Nanobody variants against a colicin

The target was a colicin from Pseudomonadota, or possibly one domain of it. The nanobody's site combined a helical face, acidic at one end, with the edge of a neighbouring beta strand.

Target sequence: MKIPDWLLLALWRSMIGEVYSDIRAVAVSLSEERQLTIRYYLDREPTDFDWESLEVVATNLSAQIGTDKIAHVELECEFSDLPVGKLDFMDGVVYSRREYDMPQ

Starting nanobody: QWQLVESGGGLVQAGGSLRLSCTASGFTVSSFTMGWYRQTAGNEREWVAFITRFGRTRYADSVKGRFTISRDNAKNTVYLQMNSLKPEDTAVYYCAALNFVRGGSESDYVYWGQGTPVTVSS

The predicted pose of the binder on its target:
């Protein structure tokens, strides 16, 4: 299933200036109970820096959307060395780093 | 259990200033993104300003350069300094705490204060 267009646009705007090279992908889910989950997939173990970045994205999102759209917000940071095609993108991916044909 | 109590609202002439206060109990303001919203009759609450746990601030375009959000951790209080007030700033102002969880909590996303009315006369 796809995430709603209003959420996709708001997430994209919220990530402007916040994406850095260690982020492999940002995945999202929104349940019928309006549970929002935002997940960073990282190419290394998460540190406080990554959690702080994700909290800033969630704050930026909160500035844009009506507060009645969301009942709960869960943030997740995790390391994965799986191929990008094996990552669980939940309801959708809002950012994916280029990982093919990279220069040395 | 968690409470946010606003104060400092009132009647002020255009061009004037007010400082709103929001004191928290049951939690520490430095552990959450804190902010201000405002609402006029018949409309949705409009975001005004946020301050993150890390001290980073954000403002709505309509208030940039006129309003300043700040935090005093010793008093567990968040402030909104409102300068150069305009009649269109007239609203009920609400303090908010944003709760972002790790690990599937059923905690509410936003905790609201009761609101403090601000009226800016021409």
């Amino acid at each position: 299933m796809k995430i709603p267009d209003w959420l996709l646009l708001a997430l994209w705007r919220s990530m402007i200036g916040e994406v850095y090279s260690d982020i492999r992908a940002v995945a999202v889910s929104l349940s019928e109970e309006r549970q929002l989950t935002i997940r960073y997939y990282l190419d290394r173990e998460p540190t406080d820096f990554d959690w702080e970045s994700l909290e800033v994205v969630a704050t930026n999102l909160s500035a844009q959307i009506g507060t009645d759209k969301i009942a709960h917000v869960e943030l997740e940071c995790e390391f994965s060395d799986l191929p990008v095609g094996k990552l669980d993108f939940m309801d959708g991916v809002v950012y994916s780093r280029r990982e093919y044909d990279m220069p040395q | 259990q968690w409470q946010l109590v606003e104060s400092g609202g009132g009647l002020v002439q255009a061009g004037g200033s007010l400082r709103l206060s929001c004191t928290a109990s049951g939690f520490t303001v430095s552990s959450f993104t804190m902010g201000w919203y405002r609402q006029t009759a018949g409309n949705e609450r409009e975001w005004v300003a946020f301050i993150t746990r890390f001290g980073r601030t954000r403002y709505a375009d309509s208030v940039k350069g006129r309003f300043t959000i700040s935090r005093d951790n010793a008093k567990n209080t968040v402030y909104l300094q409102m300068n150069s007030l305009k009649p269109e700033d007239t609203a009920v102002y609400y303090c908010a705490a944003l709760n972002f969880v790790r690990g599937g909590s059923e905690s509410d996303y936003v905790y609201w204060g009761q609101g403090t009315p601000v009226t800016v006369s021409s």

All structures and effects here were computed by a structure prediction model, and real binding may differ. Numbering runs sequentially along each chain and follows no antibody scheme. CDR1, CDR2 and several framework residues covered the helical face, while CDR3 ran along the strand. Each variant added one mutation to the incumbent, meaning the best design so far, and was compared with it.

F100Y added a hydroxyl to CDR3's Phe100, which lay against target Ala58 and Thr59 on the helix and Val73 and Leu75 on the strand. Predicted binding was reduced, so Phe stayed. The tyrosine reached target Glu55 and hydrogen bonded to Thr59, but binder Thr33 lost its own bond to that threonine, and binder Val101 came away from target Glu74. The hydroxyl may have competed with an existing interaction.

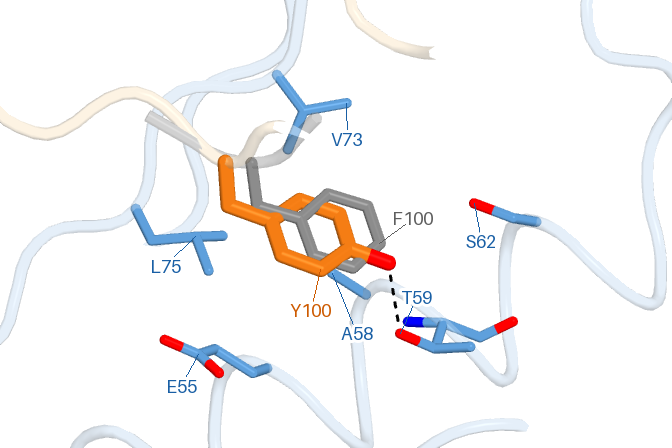
F100Y among target Glu55, Ala58, Thr59, Val73 and Leu75, with the old side chain gray, the new one orange and target residues blue. Here and below, any dashes link polar atoms that lie close in one sampled model; the text follows the consensus of the predictions, so the two can differ.

D108E lengthened an acidic CDR3 residue that only grazed target Ala71 and His72. This left predicted binding essentially unchanged, and Asp was retained. Glutamate was just as peripheral, so its extra reach apparently found no partner.

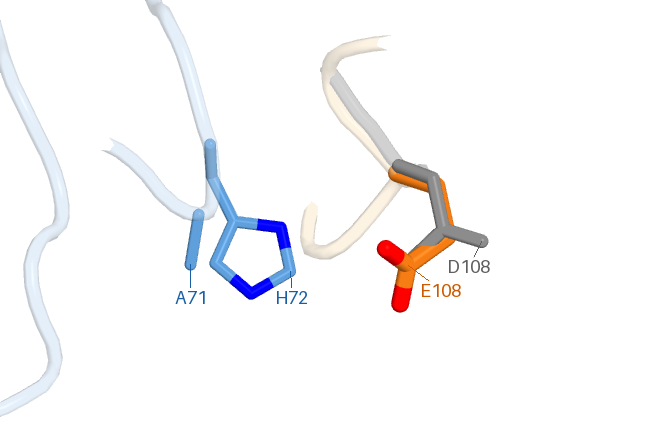
D108E beside target Ala71 and His72.

T33Y replaced CDR1's Thr33, which both hydrogen bonded to and rested against target Thr59. Predicted binding was sharply reduced, and the mutation was dropped. Tyrosine still touched Thr59 but bonded to target Glu55 instead. The large ring probably fitted poorly where a short side chain had held its hydroxyl close to the helix.

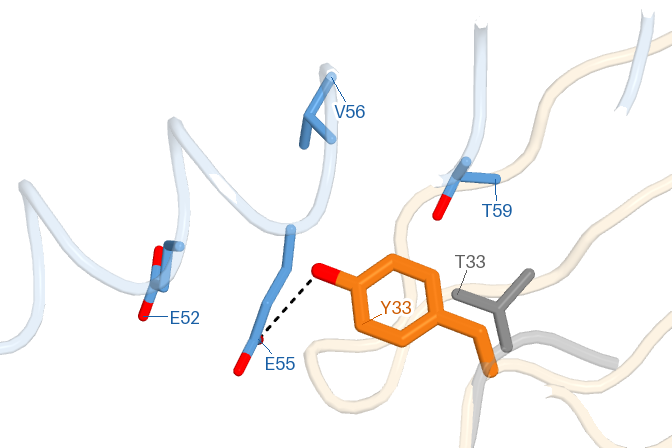
T33Y with target Glu52, Glu55, Val56 and Thr59.

V101T altered CDR3's Val101, whose backbone paired with target Val73 and Leu75 while its side chain leaned on Glu74. Predicted binding improved, making this the incumbent. Threonine kept the pairing and added a hydrogen bond to the backbone of target Val73. It has nearly valine's shape, and its hydroxyl likely suited the polar strand edge better than a methyl group.

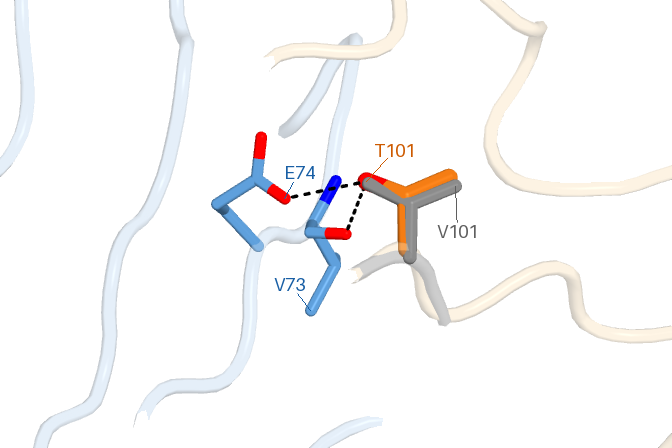
V101T against target Val73 and Glu74.

E106R reversed the charge of CDR3's Glu106, which had a backbone hydrogen bond with target His72. Predicted binding stayed about level, and the incumbent stood. Arginine made the same bond, which plausibly did not depend on the binder's side chain.

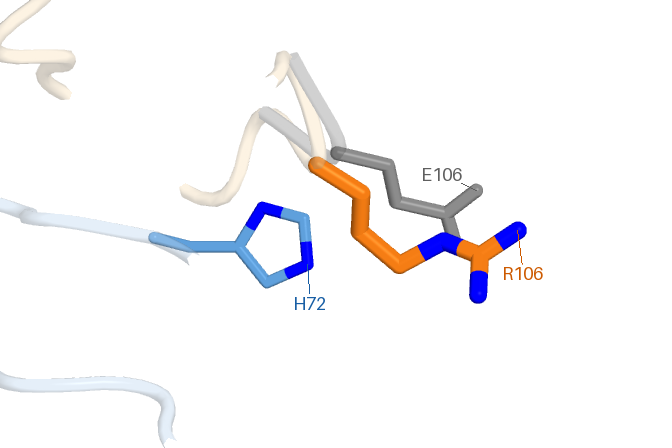
E106R next to target His72.

F54L removed the aromatic ring of CDR2's Phe54, which lay across target Glu52 and Glu55. The variant was set aside with reduced predicted binding. Leucine kept only the Glu52 contact, and despite gains elsewhere, binder Thr33 lost its bond to target Thr59 and binder Phe50 left target Ser62 and Ala63. The broad ring may have helped seat the nanobody on the helix.

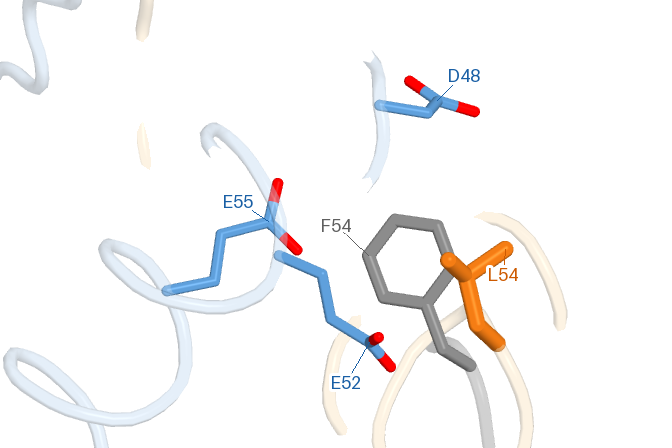
F54L near target Asp48, Glu52 and Glu55.

T33S took a methyl group from binder Thr33, the residue nestled against and bonded to target Thr59. Predicted binding was reduced, so Thr remained. Serine preserved the hydrogen bond but not the packing, and contacts around target Ser62 and Ala63 rearranged. Together with the tyrosine result, this suggested that the position needed both a compact hydroxyl and some nonpolar bulk.

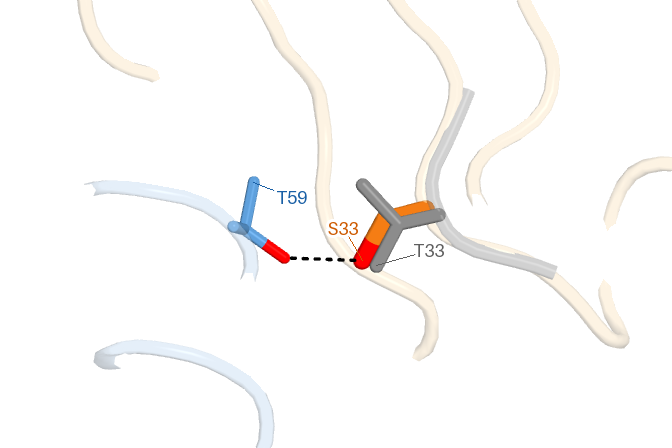
T33S facing target Thr59.

R53H exchanged CDR2's Arg53, which formed a salt bridge with target Glu55. There was no clear change in predicted binding, and the mutation was not kept. Histidine touched Glu55 and made side-chain and backbone hydrogen bonds with it. Binder Thr33 and Thr52 also engaged that glutamate, while binder Arg102 lost a salt bridge to it, so gains and losses may have cancelled.

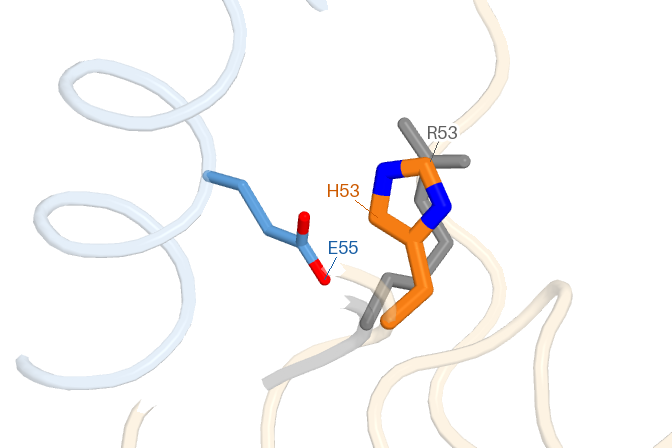
R53H beside target Glu55.

R53S put a much smaller residue in place of the same arginine and its salt bridge to target Glu55. Predicted binding was improved, and R53S joined V101T in the incumbent. Serine made the same kinds of hydrogen bond as histidine, with the same shifts at binder Thr33, Thr52 and Arg102. Those bonds alone therefore could not explain the gain. Perhaps serine supplied them without the cost of fitting a ring against the glutamate.

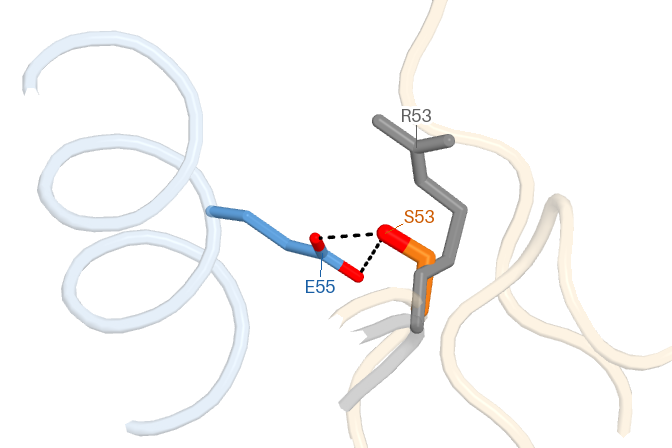
R53S beside target Glu55.

T101N changed binder Thr101, which paired with the target strand, bonded to the Val73 backbone and, in this incumbent, also bonded to Glu74. Predicted binding held steady, and Thr stayed. Asparagine merely rested on target Glu74 but preserved the pairing and the extra Val73 bond, supporting the idea that a polar group reaching the strand backbone was what mattered.

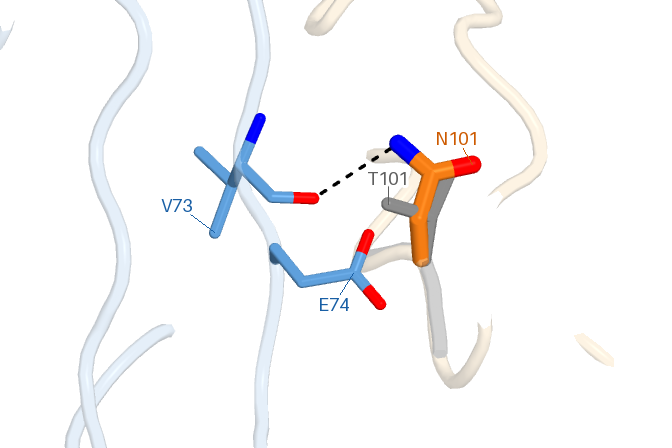
T101N against target Val73 and Glu74.

S107N enlarged CDR3's Ser107, linked to target His72 by a backbone hydrogen bond. With predicted binding about the same, the incumbent remained. The bond survived, and the amide found nothing further to contact.

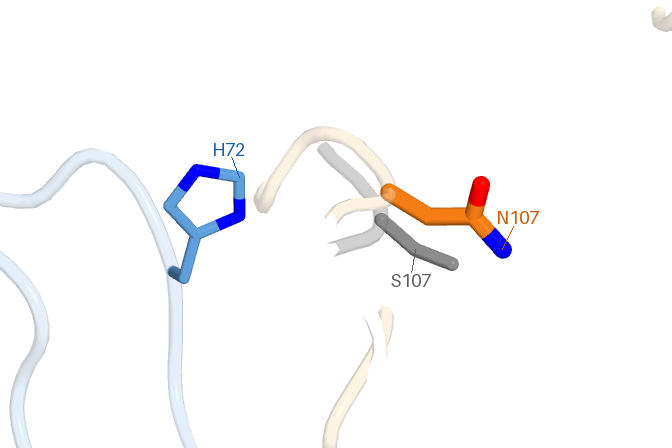
S107N next to target His72.

D108L made binder Asp108 hydrophobic where it skimmed target Ala71 and His72. Predicted binding was effectively unchanged, and Leu was not adopted. It scarcely met the target either, so it probably buried little surface. The bond from binder Thr101 to target Glu74 disappeared without evident cost.

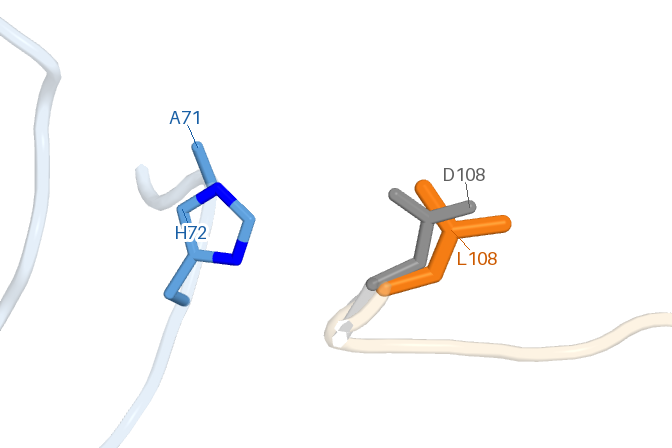
D108L beside target Ala71 and His72.

E106R was tried on the incumbent carrying Ser53, where binder Glu106 only brushed target His72. Predicted binding hardly moved, so Glu stayed. Arginine approached target Glu33, Gln35 and His72 but formed no salt bridge, apparently remaining too loosely placed for its charge to count.

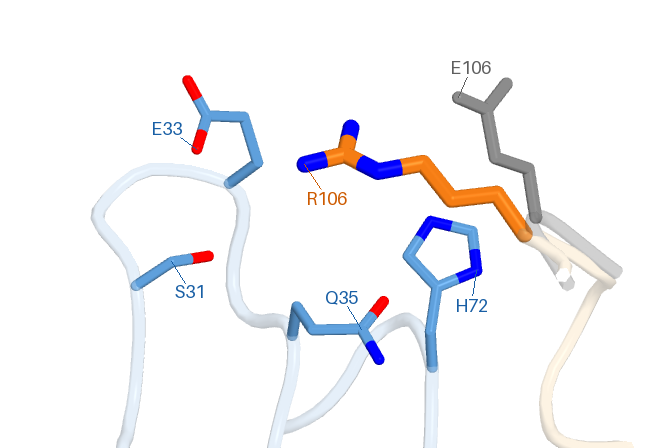
E106R near target Ser31, Glu33, Gln35 and His72.

E106N put a neutral amide at that same glancing contact with target His72. The result was similar predicted binding and no change of incumbent. A backbone hydrogen bond with His72 appeared while binder Thr101 lost its bond to target Glu74, possibly an even trade.

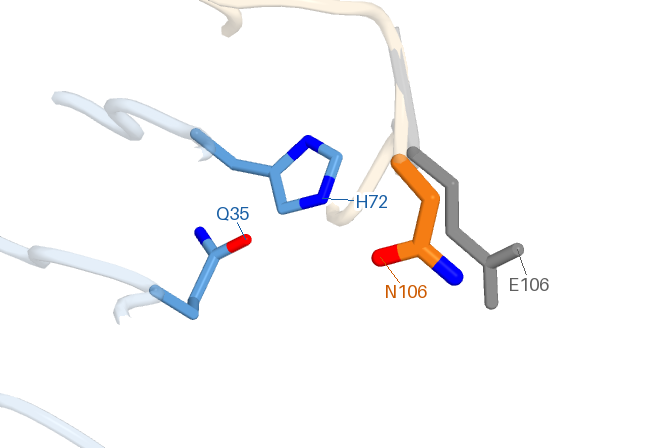
E106N near target Gln35 and His72.

E106T substituted a short, branched residue for binder Glu106 at the fringe of target His72. Predicted binding was again about unchanged, and the mutation was left out. Threonine made the backbone bond with His72 with no loss elsewhere, suggesting that this bond contributed little.

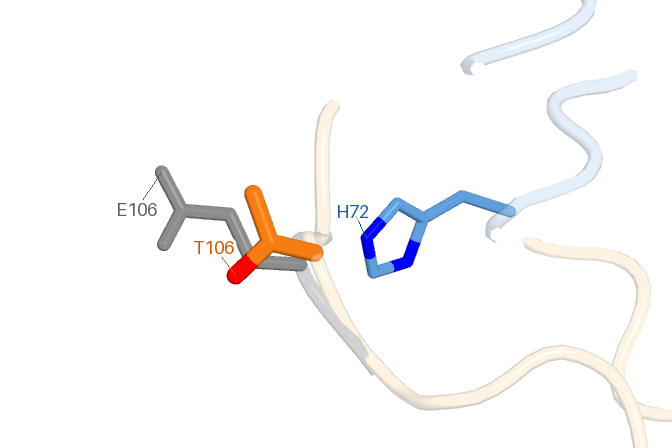
E106T next to target His72.

T52R introduced a long, charged side chain at CDR2's Thr52, which sat against target Glu55 and Thr59. A large reduction in predicted binding followed, and Thr was kept. Arginine formed a salt bridge with target Glu52 and touched Val56, but abandoned both original contacts. Binder Ser53 also lost its backbone bond with target Glu55, and binder Thr101 its bond to target Glu74. The new charge pair probably could not repay the disturbed fit.

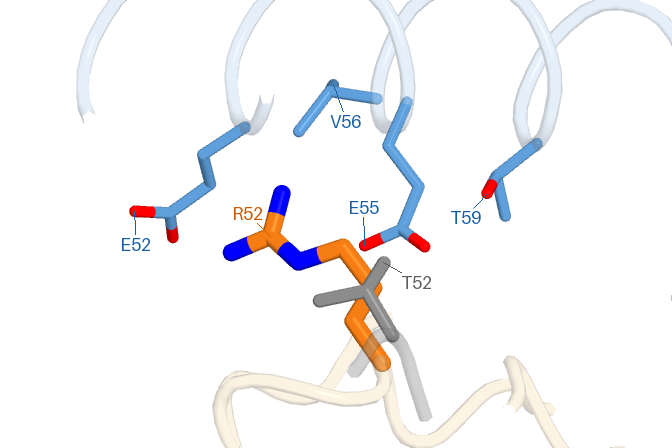
T52R among target Glu52, Glu55, Val56 and Thr59.

R58N shortened CDR2's Arg58, which had a salt bridge to target Glu18 and a hydrogen bond to Asn60. Predicted binding remained comparable, and the incumbent was retained. Asparagine hardly reached target Asn60, implying that arginine's polar contacts had offered little net benefit, as is common where water competes for them.

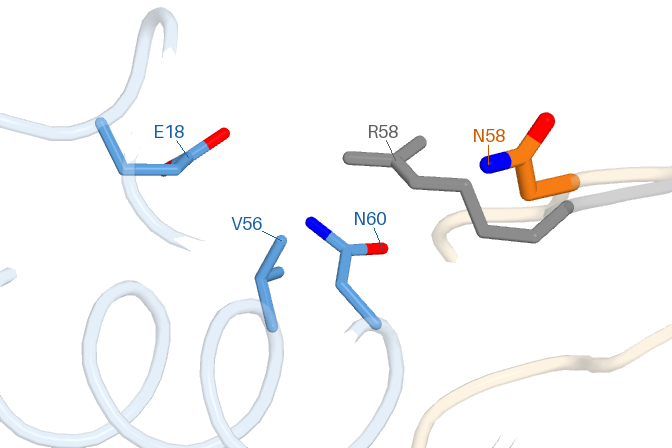
R58N with target Glu18, Val56 and Asn60.

R58I replaced that arginine, with its links to target Glu18 and Asn60, by a branched hydrophobic residue. This improved predicted binding and was carried forward. Isoleucine settled against target Thr59, binder Trp47 gained a hydrogen bond to the backbone of target Ala63, and binder Phe54 gained contact with target Glu55 and Val56. Since asparagine had also removed the charge without helping, closer packing on the helix was the likelier cause.

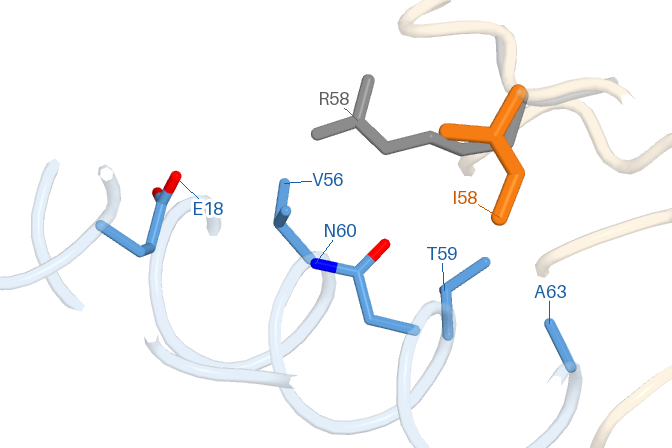
R58I with target Glu18, Val56, Thr59, Asn60 and Ala63.

E106R was made with Ile58 in place, where binder Glu106 had a backbone hydrogen bond with target His72. Predicted binding showed no appreciable change, and Glu remained. Arginine kept that bond while binder Thr101 lost its bond to target Glu74, and the side chain at 106 again seemed incidental.

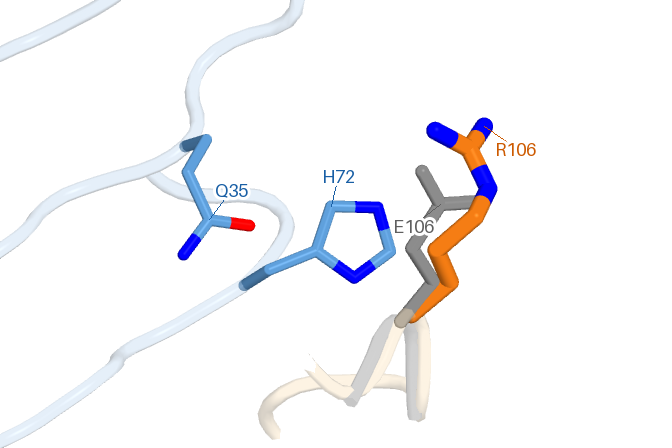
E106R near target Gln35 and His72.

The best design overall carried R53S, R58I and V101T. Its predicted binding was greatly improved over the start, and its interface was modelled with confidence.

Best design: QWQLVESGGGLVQAGGSLRLSCTASGFTVSSFTMGWYRQTAGNEREWVAFITSFGRTIYADSVKGRFTISRDNAKNTVYLQMNSLKPEDTAVYYCAALNFTRGGSESDYVYWGQGTPVTVSS

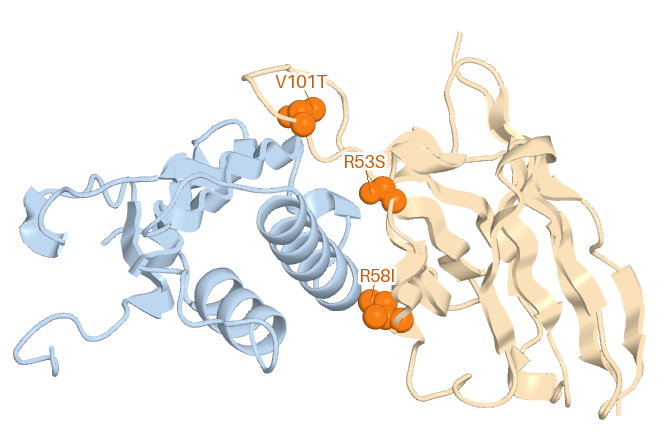
The final complex, with the target pale blue, the nanobody pale orange and the side chains from R53S, R58I and V101T as orange spheres.

Against this target, the predictions favored a close fit around helix residues Glu55 and Thr59. On the binder, that meant compact threonines at 33 and 52, a small hydrogen bonding serine at 53 and a hydrophobic isoleucine at 58. Phenylalanine was preferred to leucine at 54 and to tyrosine at 100, where it spanned helix and strand. Binder Tyr37, Trp47, Phe50, Tyr109, Val110 and Trp112 covered the area around target Ser62, Ala63 and Thr67, though none was varied.

Along the strand, the predictions favored backbone pairing with target Val73 and Leu75, reinforced by a polar side chain, Thr or Asn, at binder position 101. Binder positions 106 to 108 tolerated every substitution tried and rewarded none. The changes to avoid were bulky residues at 33 or 52, even when they offered a new hydrogen bond or salt bridge, trimming the packing at 33 or 54, and adding a hydroxyl to the ring at 100.